A glutamate at the very end of the target chain marked one edge of the binding site, beside a largely nonpolar helical stretch and the face of a β-sheet. The target was a bacterial microcompartment (BMC) domain-containing protein from Eubacteriales, and the binder was a nanobody. All structures and effects on binding described here were computed, not measured.

Target sequence: MGKIGNAIGVLEISYYSNTVVVVDRALKAADVDIVSFHKKLGGKLCHAVLAGGTSAVEAAIEAAVQAAETVGSDAIKVAAVINAPHPEIMKLLNMIE

Starting nanobody: QLQLVESGGGLVQPGGSLRLSCEASGFTFKNLLMGWYRQAPGKQRELVAFIIGSSGTGYADSVKGRFTISRDNAKNTVYLQMNSLRPEDTAIYYCAAYPLYSSDGYIYWGKGTPVTVSS

Predicted structure:
């Protein structure tokens, strides 16, 4: 049985180096998987999508927000938890360029 | 209550340009994933473009390089700049919004703005 539950976390973080720190903390905090990751603007913005159970995704996103304070409080542009995401939204998040 | 109002549609010759606008109200705009879809007669509604955050964008292959989505959070408005228009771009264009912090999972839709590309 995979780790994908009924929730996803969406992160948009400025700079790849910040993203490595923030996502590492999120993954260590809860049982979630990275289901997509994209660098944009030459690494100036990164998008990561995490999947797991609702509690796990909430914990991972909270840990990400807390970790972002150590790299710069405005580093996170999007930090969202989406429960039971619409299938169209899952499609769109996999299309980020 | 989230409401979406499209404008900017019309009749244009092939090769022309149009800019569509969609103003959203009733929700914190920066927390919306915004998109444009279109539906031609006899076809299913299809994605044109979407934007999440400041620059998380994606496009249908048929419009890449010709259309650009952008947003102005101060005006609660998403735009679709359509260049090099072709007859096959003829459709009703719908604004769509998905609240990122909503647990209901619904996609909200505007009423649409018609675009006709014809000689």
């Amino acid at each position: 049985m995979g780790k994908i539950g009924n929730a996803i976390g969406v992160l948009e973080i400025s700079y790849y180096s910040n993203t490595v720190v923030v996502v590492d903390r999120a993954l260590k905090a809860a049982d979630v998987d990275i289901v997509s990751f994209h660098k944009k603007l030459g690494g100036k913005l990164c998008h990561a999508v995490l999947a797991g159970g609702t509690s796990a995704v909430e914990a991972a996103i909270e840990a990400a927000v807390q970790a972002a304070e150590t790299v710069g409080s405005d580093a996170i542009k999007v930090a969202a938890v989406i429960n039971a995401p619409h299938p169209e939204i899952m499609k769109l998040l996999n299309m980020i360029e | 209550q989230l409401q979406l109002v499209e404008s900017g549609g019309g009749l244009v010759q092939p090769g022309g340009s149009l800019r569509l606008s969609c103003e959203a109200s009733g929700f914190t705009f920066k927390n919306l994933l915004m998109g444009w879809y279109r539906q031609a007669p006899g076809k299913q509604r299809e994605l044109v473009a979407f934007i999440i955050g400041s620059s998380g964008t994606g496009y249908a292959d048929s419009v890449k390089g010709r259309f650009t989505i952008s947003r102005d959070n101060a005006k609660n408005t998403v735009y679709l700049q359509m260049n090099s228009l072709r007859p096959e771009d003829t459709a009703i264009y719908y604004c769509a919004a998905y609240p990122l912090y909503s647990s209901d999972g619904y996609i909200y839709w505007g009423k649409g703005t018609p675009v006709t590309v014809s000689s």

Residues are numbered sequentially along each chain, not by an antibody scheme. Initially, the nanobody's framework residues Y37 and L47 met the target helix at E88, L92 and M95. CDR2 reached from target E12 and K40 to the terminal E97, while CDR3 lay along the target from A79 to I89.

## Candidate 1: G56L

G56L gave a side chain to a CDR2 glycine that only grazed target H47 and I96. The candidate ranked worse than the starting design. The leucine packed against both residues, and binder Y59 gained a backbone hydrogen bond to target E97, so the contacts did not explain the decline.

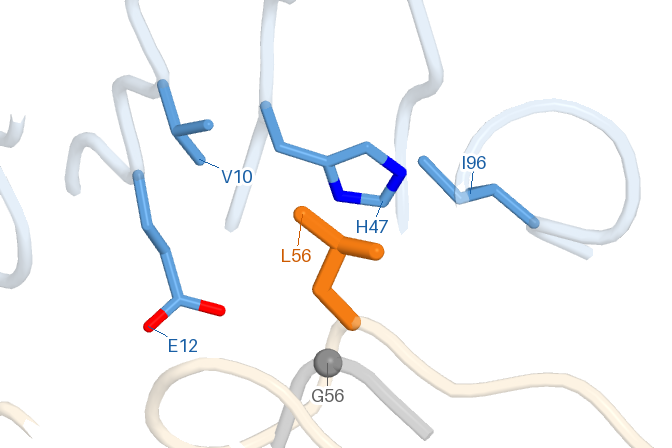
G56L beside target V10, E12, H47 and I96, with the old residue in gray, the new in orange and the target's in blue. In every panel, a dashed line is a polar contact in that particular model; the discussion ignores those that don't recur across predictions.

## Candidate 2: L100F

In CDR3, L100F enlarged a leucine that lay loosely over target V78, A80, V81 and I82. The change was expected to hurt greatly. The complex could not be modelled reliably, which left no contacts to show why a larger nonpolar residue fared so poorly here.

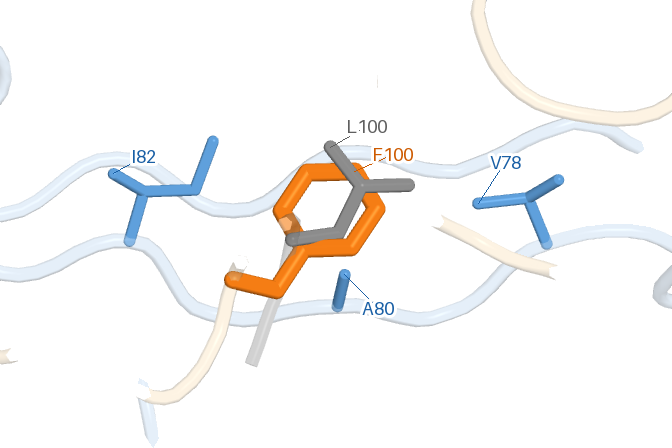
L100F with target V78, A80 and I82.

## Candidate 3: S55T and Y98V

S55T altered a serine with a backbone hydrogen bond to target K40, and Y98V shortened a tyrosine resting on target I82 and I89. The pair ranked far worse, with no dependable placement on the target. Valine may have lacked the ring's reach, although the two effects could not be separated.

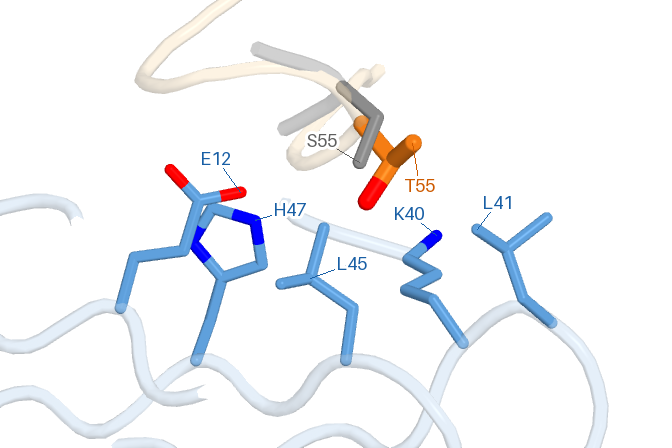
S55T among target E12, K40, L41, L45 and H47.

## Candidate 4: I52R and I107Y

I52R replaced a CDR2 isoleucine in faint contact with target V10, E12, H47, L93 and I96, while I107Y replaced one in CDR3 that leaned on target H86, E88 and I89. This candidate ranked far worse, and its binding mode was uncertain. A charge in mostly nonpolar surroundings, or added bulk against the helix, could have been responsible.

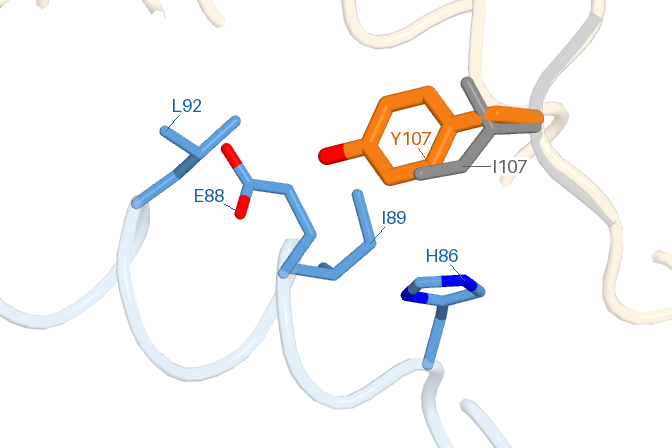
I107Y, laid onto the earlier design's pose, near target H86, E88, I89 and L92.

## Candidate 5: G53L and S54D

Two CDR2 neighbours changed in G53L and S54D. The glycine had brushed target E12 and V78, and the serine had made a backbone hydrogen bond to E12. Together they were expected to hurt. L53 packed against target V10, E12, H47 and V78, but D54 brought a negative charge close to E12, and repulsion plausibly outweighed the added packing.

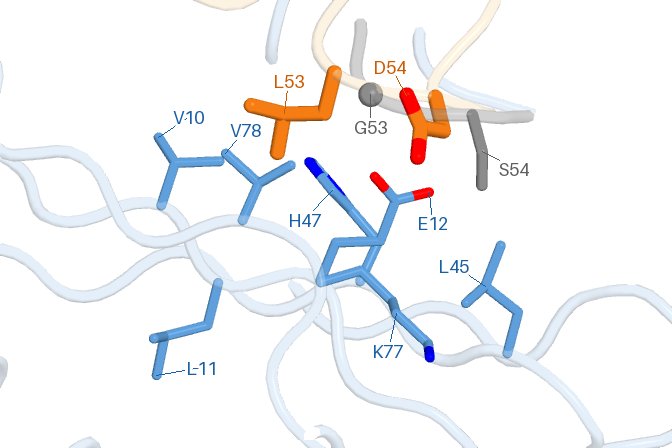
G53L and S54D facing target V10, E12, H47 and V78.

## Candidate 6: F50I

F50I removed a CDR2 ring seated on target L92, M95 and I96. It ranked far worse and yielded no trustworthy complex. Since isoleucine is also hydrophobic, this patch probably depended on the size or flat shape of phenylalanine.

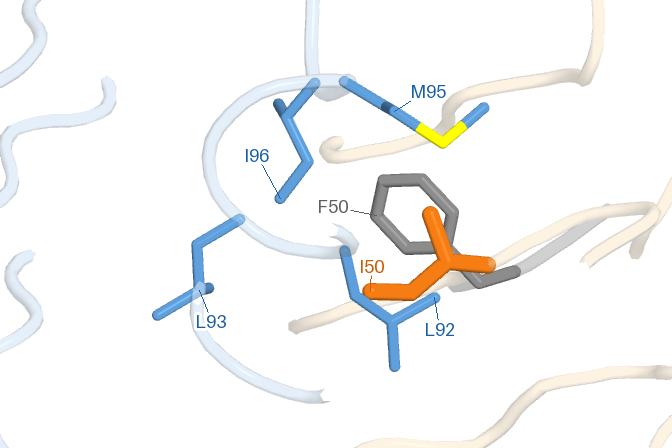
F50I against target L92, L93, M95 and I96.

## Candidate 7: G56L and Y59R

G56L returned, this time with Y59R. The glycine had been in marginal contact with target H47 and I96, and the tyrosine with target M95 and E97. The candidate ranked better than the starting design and became the running best.

L56 again packed against H47 and I96, while R59 lay against E97, forming a salt bridge and a backbone hydrogen bond. Elsewhere, binder L33 gained contact with target L92, binder K64 lost its salt bridge to E97, and binder I107 left target I89. Because G56L alone had ranked worse, adding the arginine apparently made the difference, perhaps by securing the acidic chain end.

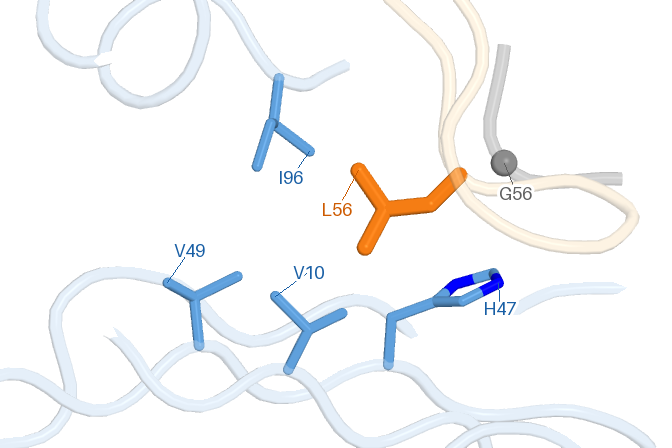
G56L near target V10, H47, V49 and I96.

## Candidate 8: I52T and L56V

I52T put a polar residue where isoleucine skimmed target V10 and L93, and L56V trimmed the leucine lying on target H47 and I96. The combination was expected to hurt severely. No reliable pose emerged, possibly because both changes withdrew nonpolar surface from CDR2.

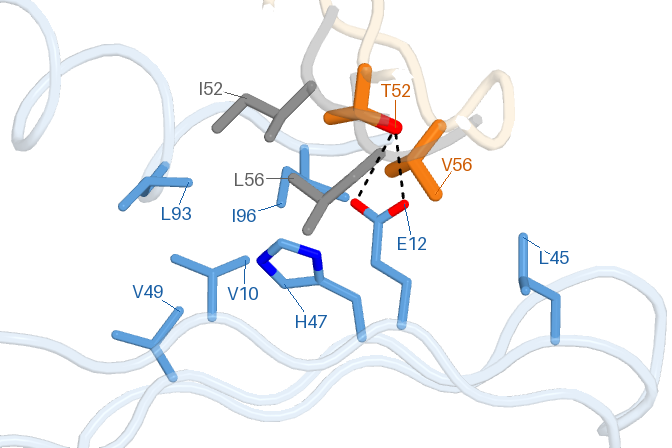
I52T and L56V with target V10, H47, L93 and I96.

## Candidate 9: S55H

S55H replaced a serine that, in the running best, made a hydrogen bond to target H47 and a backbone hydrogen bond to target E12. It ranked better and was carried forward. The histidine settled against target K40, L41 and L45, although binder R59 lost its packing against E97. The ring likely covered a surface that serine was too small to reach.

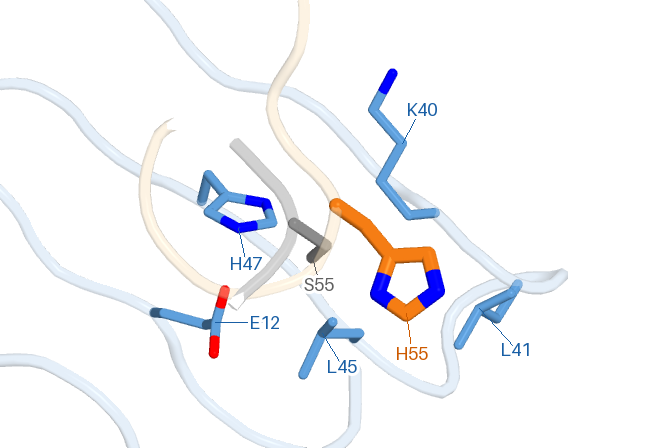
S55H among target E12, K40, L41, L45 and H47.

## Candidate 10: L100T

L100T changed a CDR3 leucine that by now sat against target A80 and I82. The candidate ranked far worse and could not be placed with confidence. Threonine, being shorter and more polar, was presumably a poor cover for this hydrophobic strand.

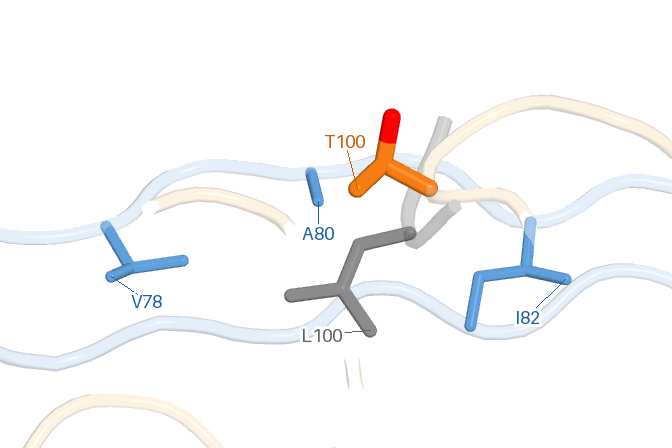
L100T, superimposed on the earlier design's pose, beside target V78, A80 and I82.

## Candidate 11: H55E

H55E exchanged the histidine on target K40, L41 and L45 for an acid. The change was expected to hurt. Glutamate kept contact with K40 and L45 but lost L41, and it formed no salt bridge with the lysine. Binder R59 regained its packing against E97, which apparently did not make up for the missing ring.

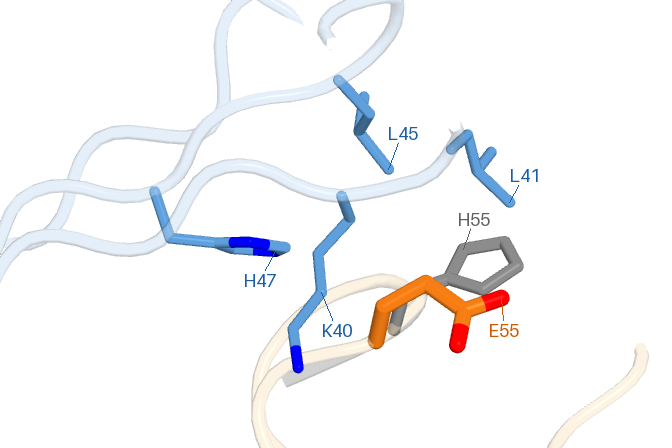
H55E next to target K40, L41, L45 and H47.

## Candidate 12: Y98Q

Y98Q replaced a tyrosine that packed against target I82, H86 and I89 and hydrogen-bonded to the H86 backbone. It ranked far worse, leaving the arrangement of the complex in doubt. Glutamine can also form hydrogen bonds, so the important loss was probably the ring's broad surface and reach.

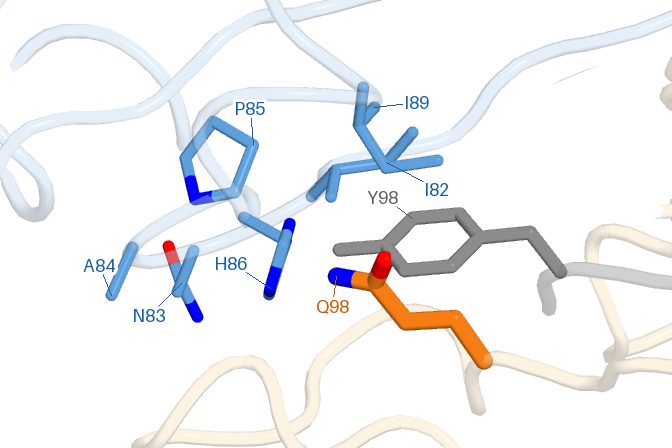
Y98Q with target I82, P85, H86 and I89.

## Candidate 13: G58Y and I107V

G58Y added a ring where glycine scarcely met target M95 and E97, and I107V shortened the residue lying on target H86 and E88. The pair ranked far worse and gave no credible binding mode. Crowding near the target's terminus and thinner packing on the helix were both possible causes.

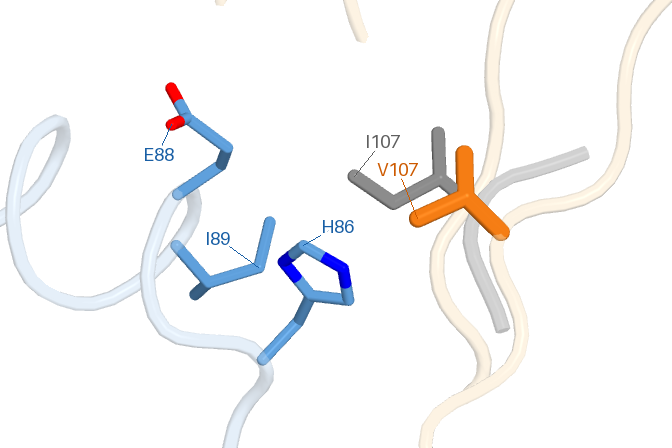
I107V beside target H86, E88 and I89.

## Candidate 14: L33I and L100F

L33I altered a CDR1 leucine on target I89 and L92, and L100F altered the CDR3 leucine on target A80 and I82. These changes were expected to help, and both entered the running best.

I33 kept only I89, whereas F100 spread across target V10, V78, A80 and I82. Binder Y101 also gained packing and a backbone-to-backbone hydrogen bond with target V81. Fuller coverage of the sheet was the likely benefit. Yet L100F had ranked far worse in the starting design, so its effect seemed to depend on L33I, the intervening CDR2 changes, or both.

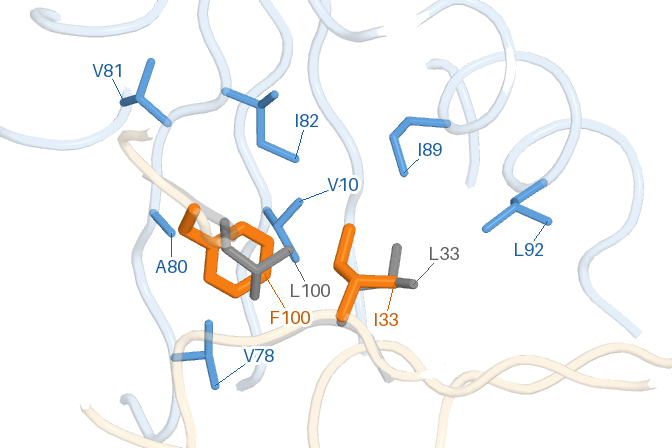
L33I and L100F with target V10, V78, A80, I82, I89 and L92.

## Candidate 15: R59Q

R59Q neutralized the arginine that held target E97 through a salt bridge and a backbone hydrogen bond. The candidate ranked worse. Glutamine preserved the backbone bond but not the salt bridge, which suggested that the positive charge itself contributed.

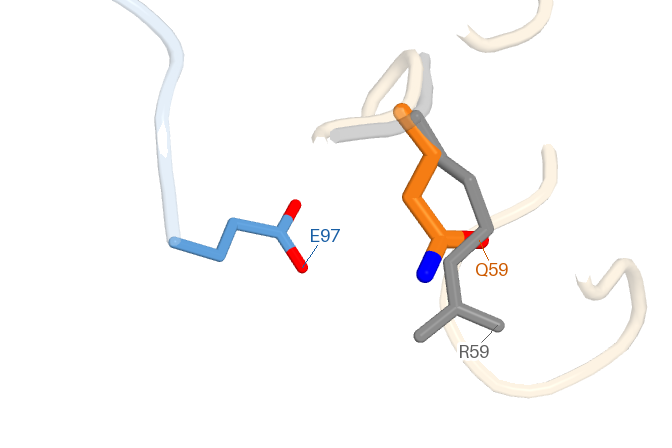
R59Q opposite target E97.

## Candidate 16: F100W

F100W enlarged the ring covering target V10, V78, A80 and I82. It was expected to hurt greatly. Tryptophan touched the same residues, but binder Y101 lost its packing and backbone hydrogen bond with target V81. The bigger ring may have displaced the loop, though the contacts hardly accounted for so large a decline.

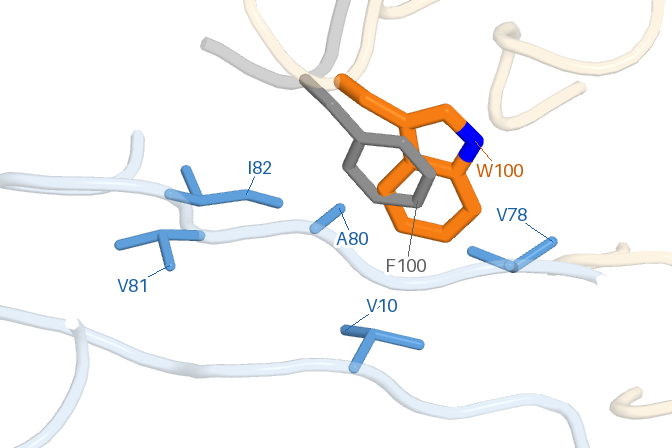
F100W over target V10, V78, A80, V81 and I82.

## Candidate 17: G53L

G53L was now made alone, at the glycine that lightly touched target E12 and V78. It ranked better and became the running best. The leucine packed against target V10, E12, H47 and V78, probably filling space left by glycine. Binder K30 gained contact with V78 and a hydrogen bond to the target K77 backbone, and binder H55 reached H47, although Y101 lost its hold on target V81. The result pointed to S54D as the liability in candidate 5, with the caveat that the background had since changed.

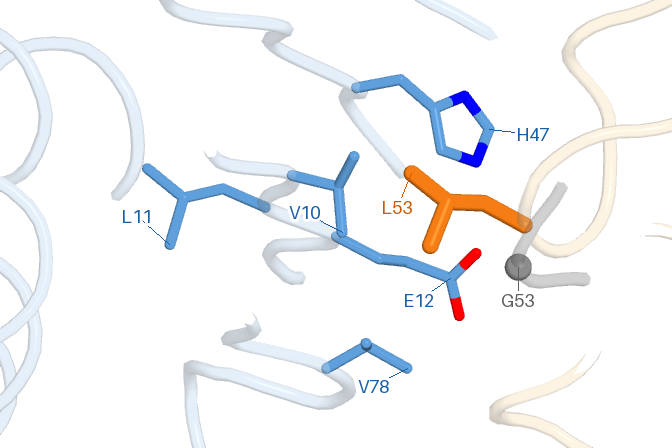
G53L facing target V10, L11, E12, H47 and V78.

## Candidate 18: Y98R

Y98R replaced the tyrosine resting on target H86 and I89 and hydrogen-bonded to the H86 backbone. This ranked far worse, with no well-defined complex. As with glutamine, a flexible polar side chain seemed unable to stand in for the aromatic ring.

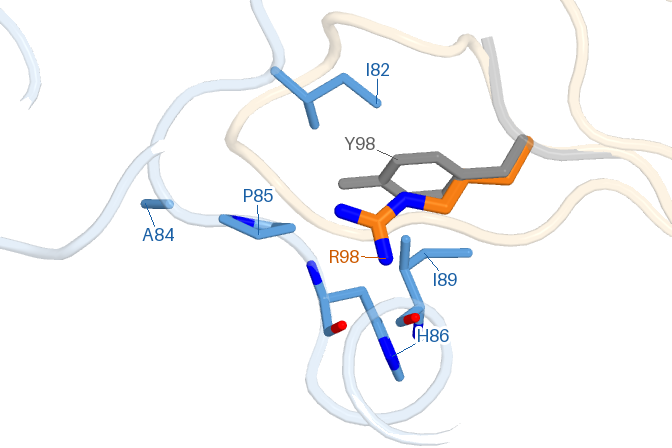
Y98R, overlaid on the earlier design's pose, near target I82, P85, H86 and I89.

## Candidate 19: F100P and Y101H

F100P removed the ring on target V10, V78, A80 and I82, and Y101H replaced a tyrosine that touched target A80 and hydrogen-bonded to the A79 backbone. The pair was expected to hurt severely. P100 merely grazed target V81, I82 and N83, and H101 only N83. Binder Y98 shifted from target H86 toward E88 and L92, and binder Y37 lost its packing against E88. CDR3 appeared to have slipped off the strand, though neither change could be singled out.

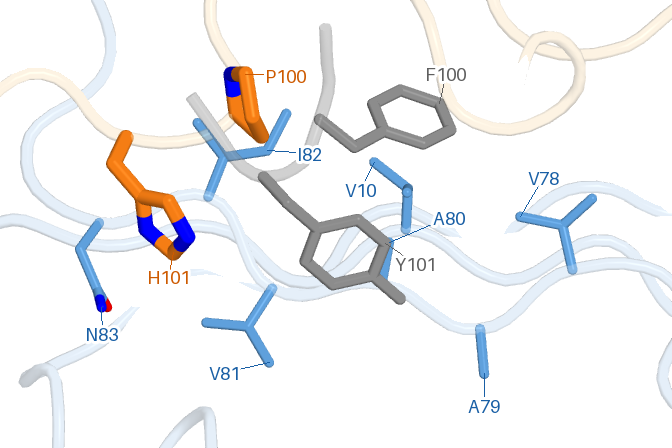
F100P and Y101H along target V78, A79, A80, V81, I82 and N83.

## The resulting design

Candidate 17 was the best overall and ranked far better than the start, with a confidently predicted interface. It carried L33I, G53L, S55H, G56L, Y59R and L100F.

Final nanobody: QLQLVESGGGLVQPGGSLRLSCEASGFTFKNLIMGWYRQAPGKQRELVAFIILSHLTGRADSVKGRFTISRDNAKNTVYLQMNSLRPEDTAIYYCAAYPFYSSDGYIYWGKGTPVTVSS

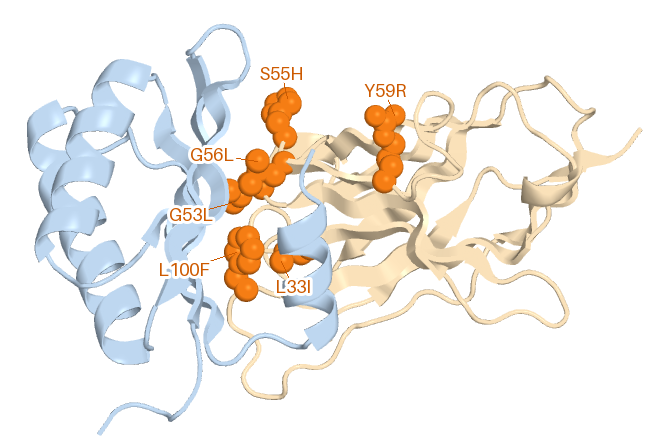
The final complex, with the target in pale blue, the binder in pale orange and side chains that differ from the start as orange spheres.

## What the target wanted from a binder

The predictions favored a core of aromatic binder residues: F50 on target L92, M95 and I96, Y98 on target H86 and I89, and F100 on target V10, V78, A80 and I82. Every candidate that replaced F50 or Y98 ranked far worse. Position 100 called for a hydrophobic residue of suitable size, with threonine and tryptophan both disfavored and phenylalanine favored only alongside other changes.

In CDR2, the predictions favored leucine at 53 against the sheet, histidine at 55 beside target K40 and L41, and arginine at 59 paired with target E97. Leucine at 56 covered target H38, H47 and I96, but was not expected to help by itself. Binder Y37, L47 and T57 maintained contacts with the helix and terminus, though they were never varied.

The changes to avoid, by these predictions, were acids at 55 and probably at 54, and loss of the charge at 59. Changes to binder I52, G58, Y101 and I107 came only in pairs that ranked far worse, so the case for keeping each was suggestive rather than established.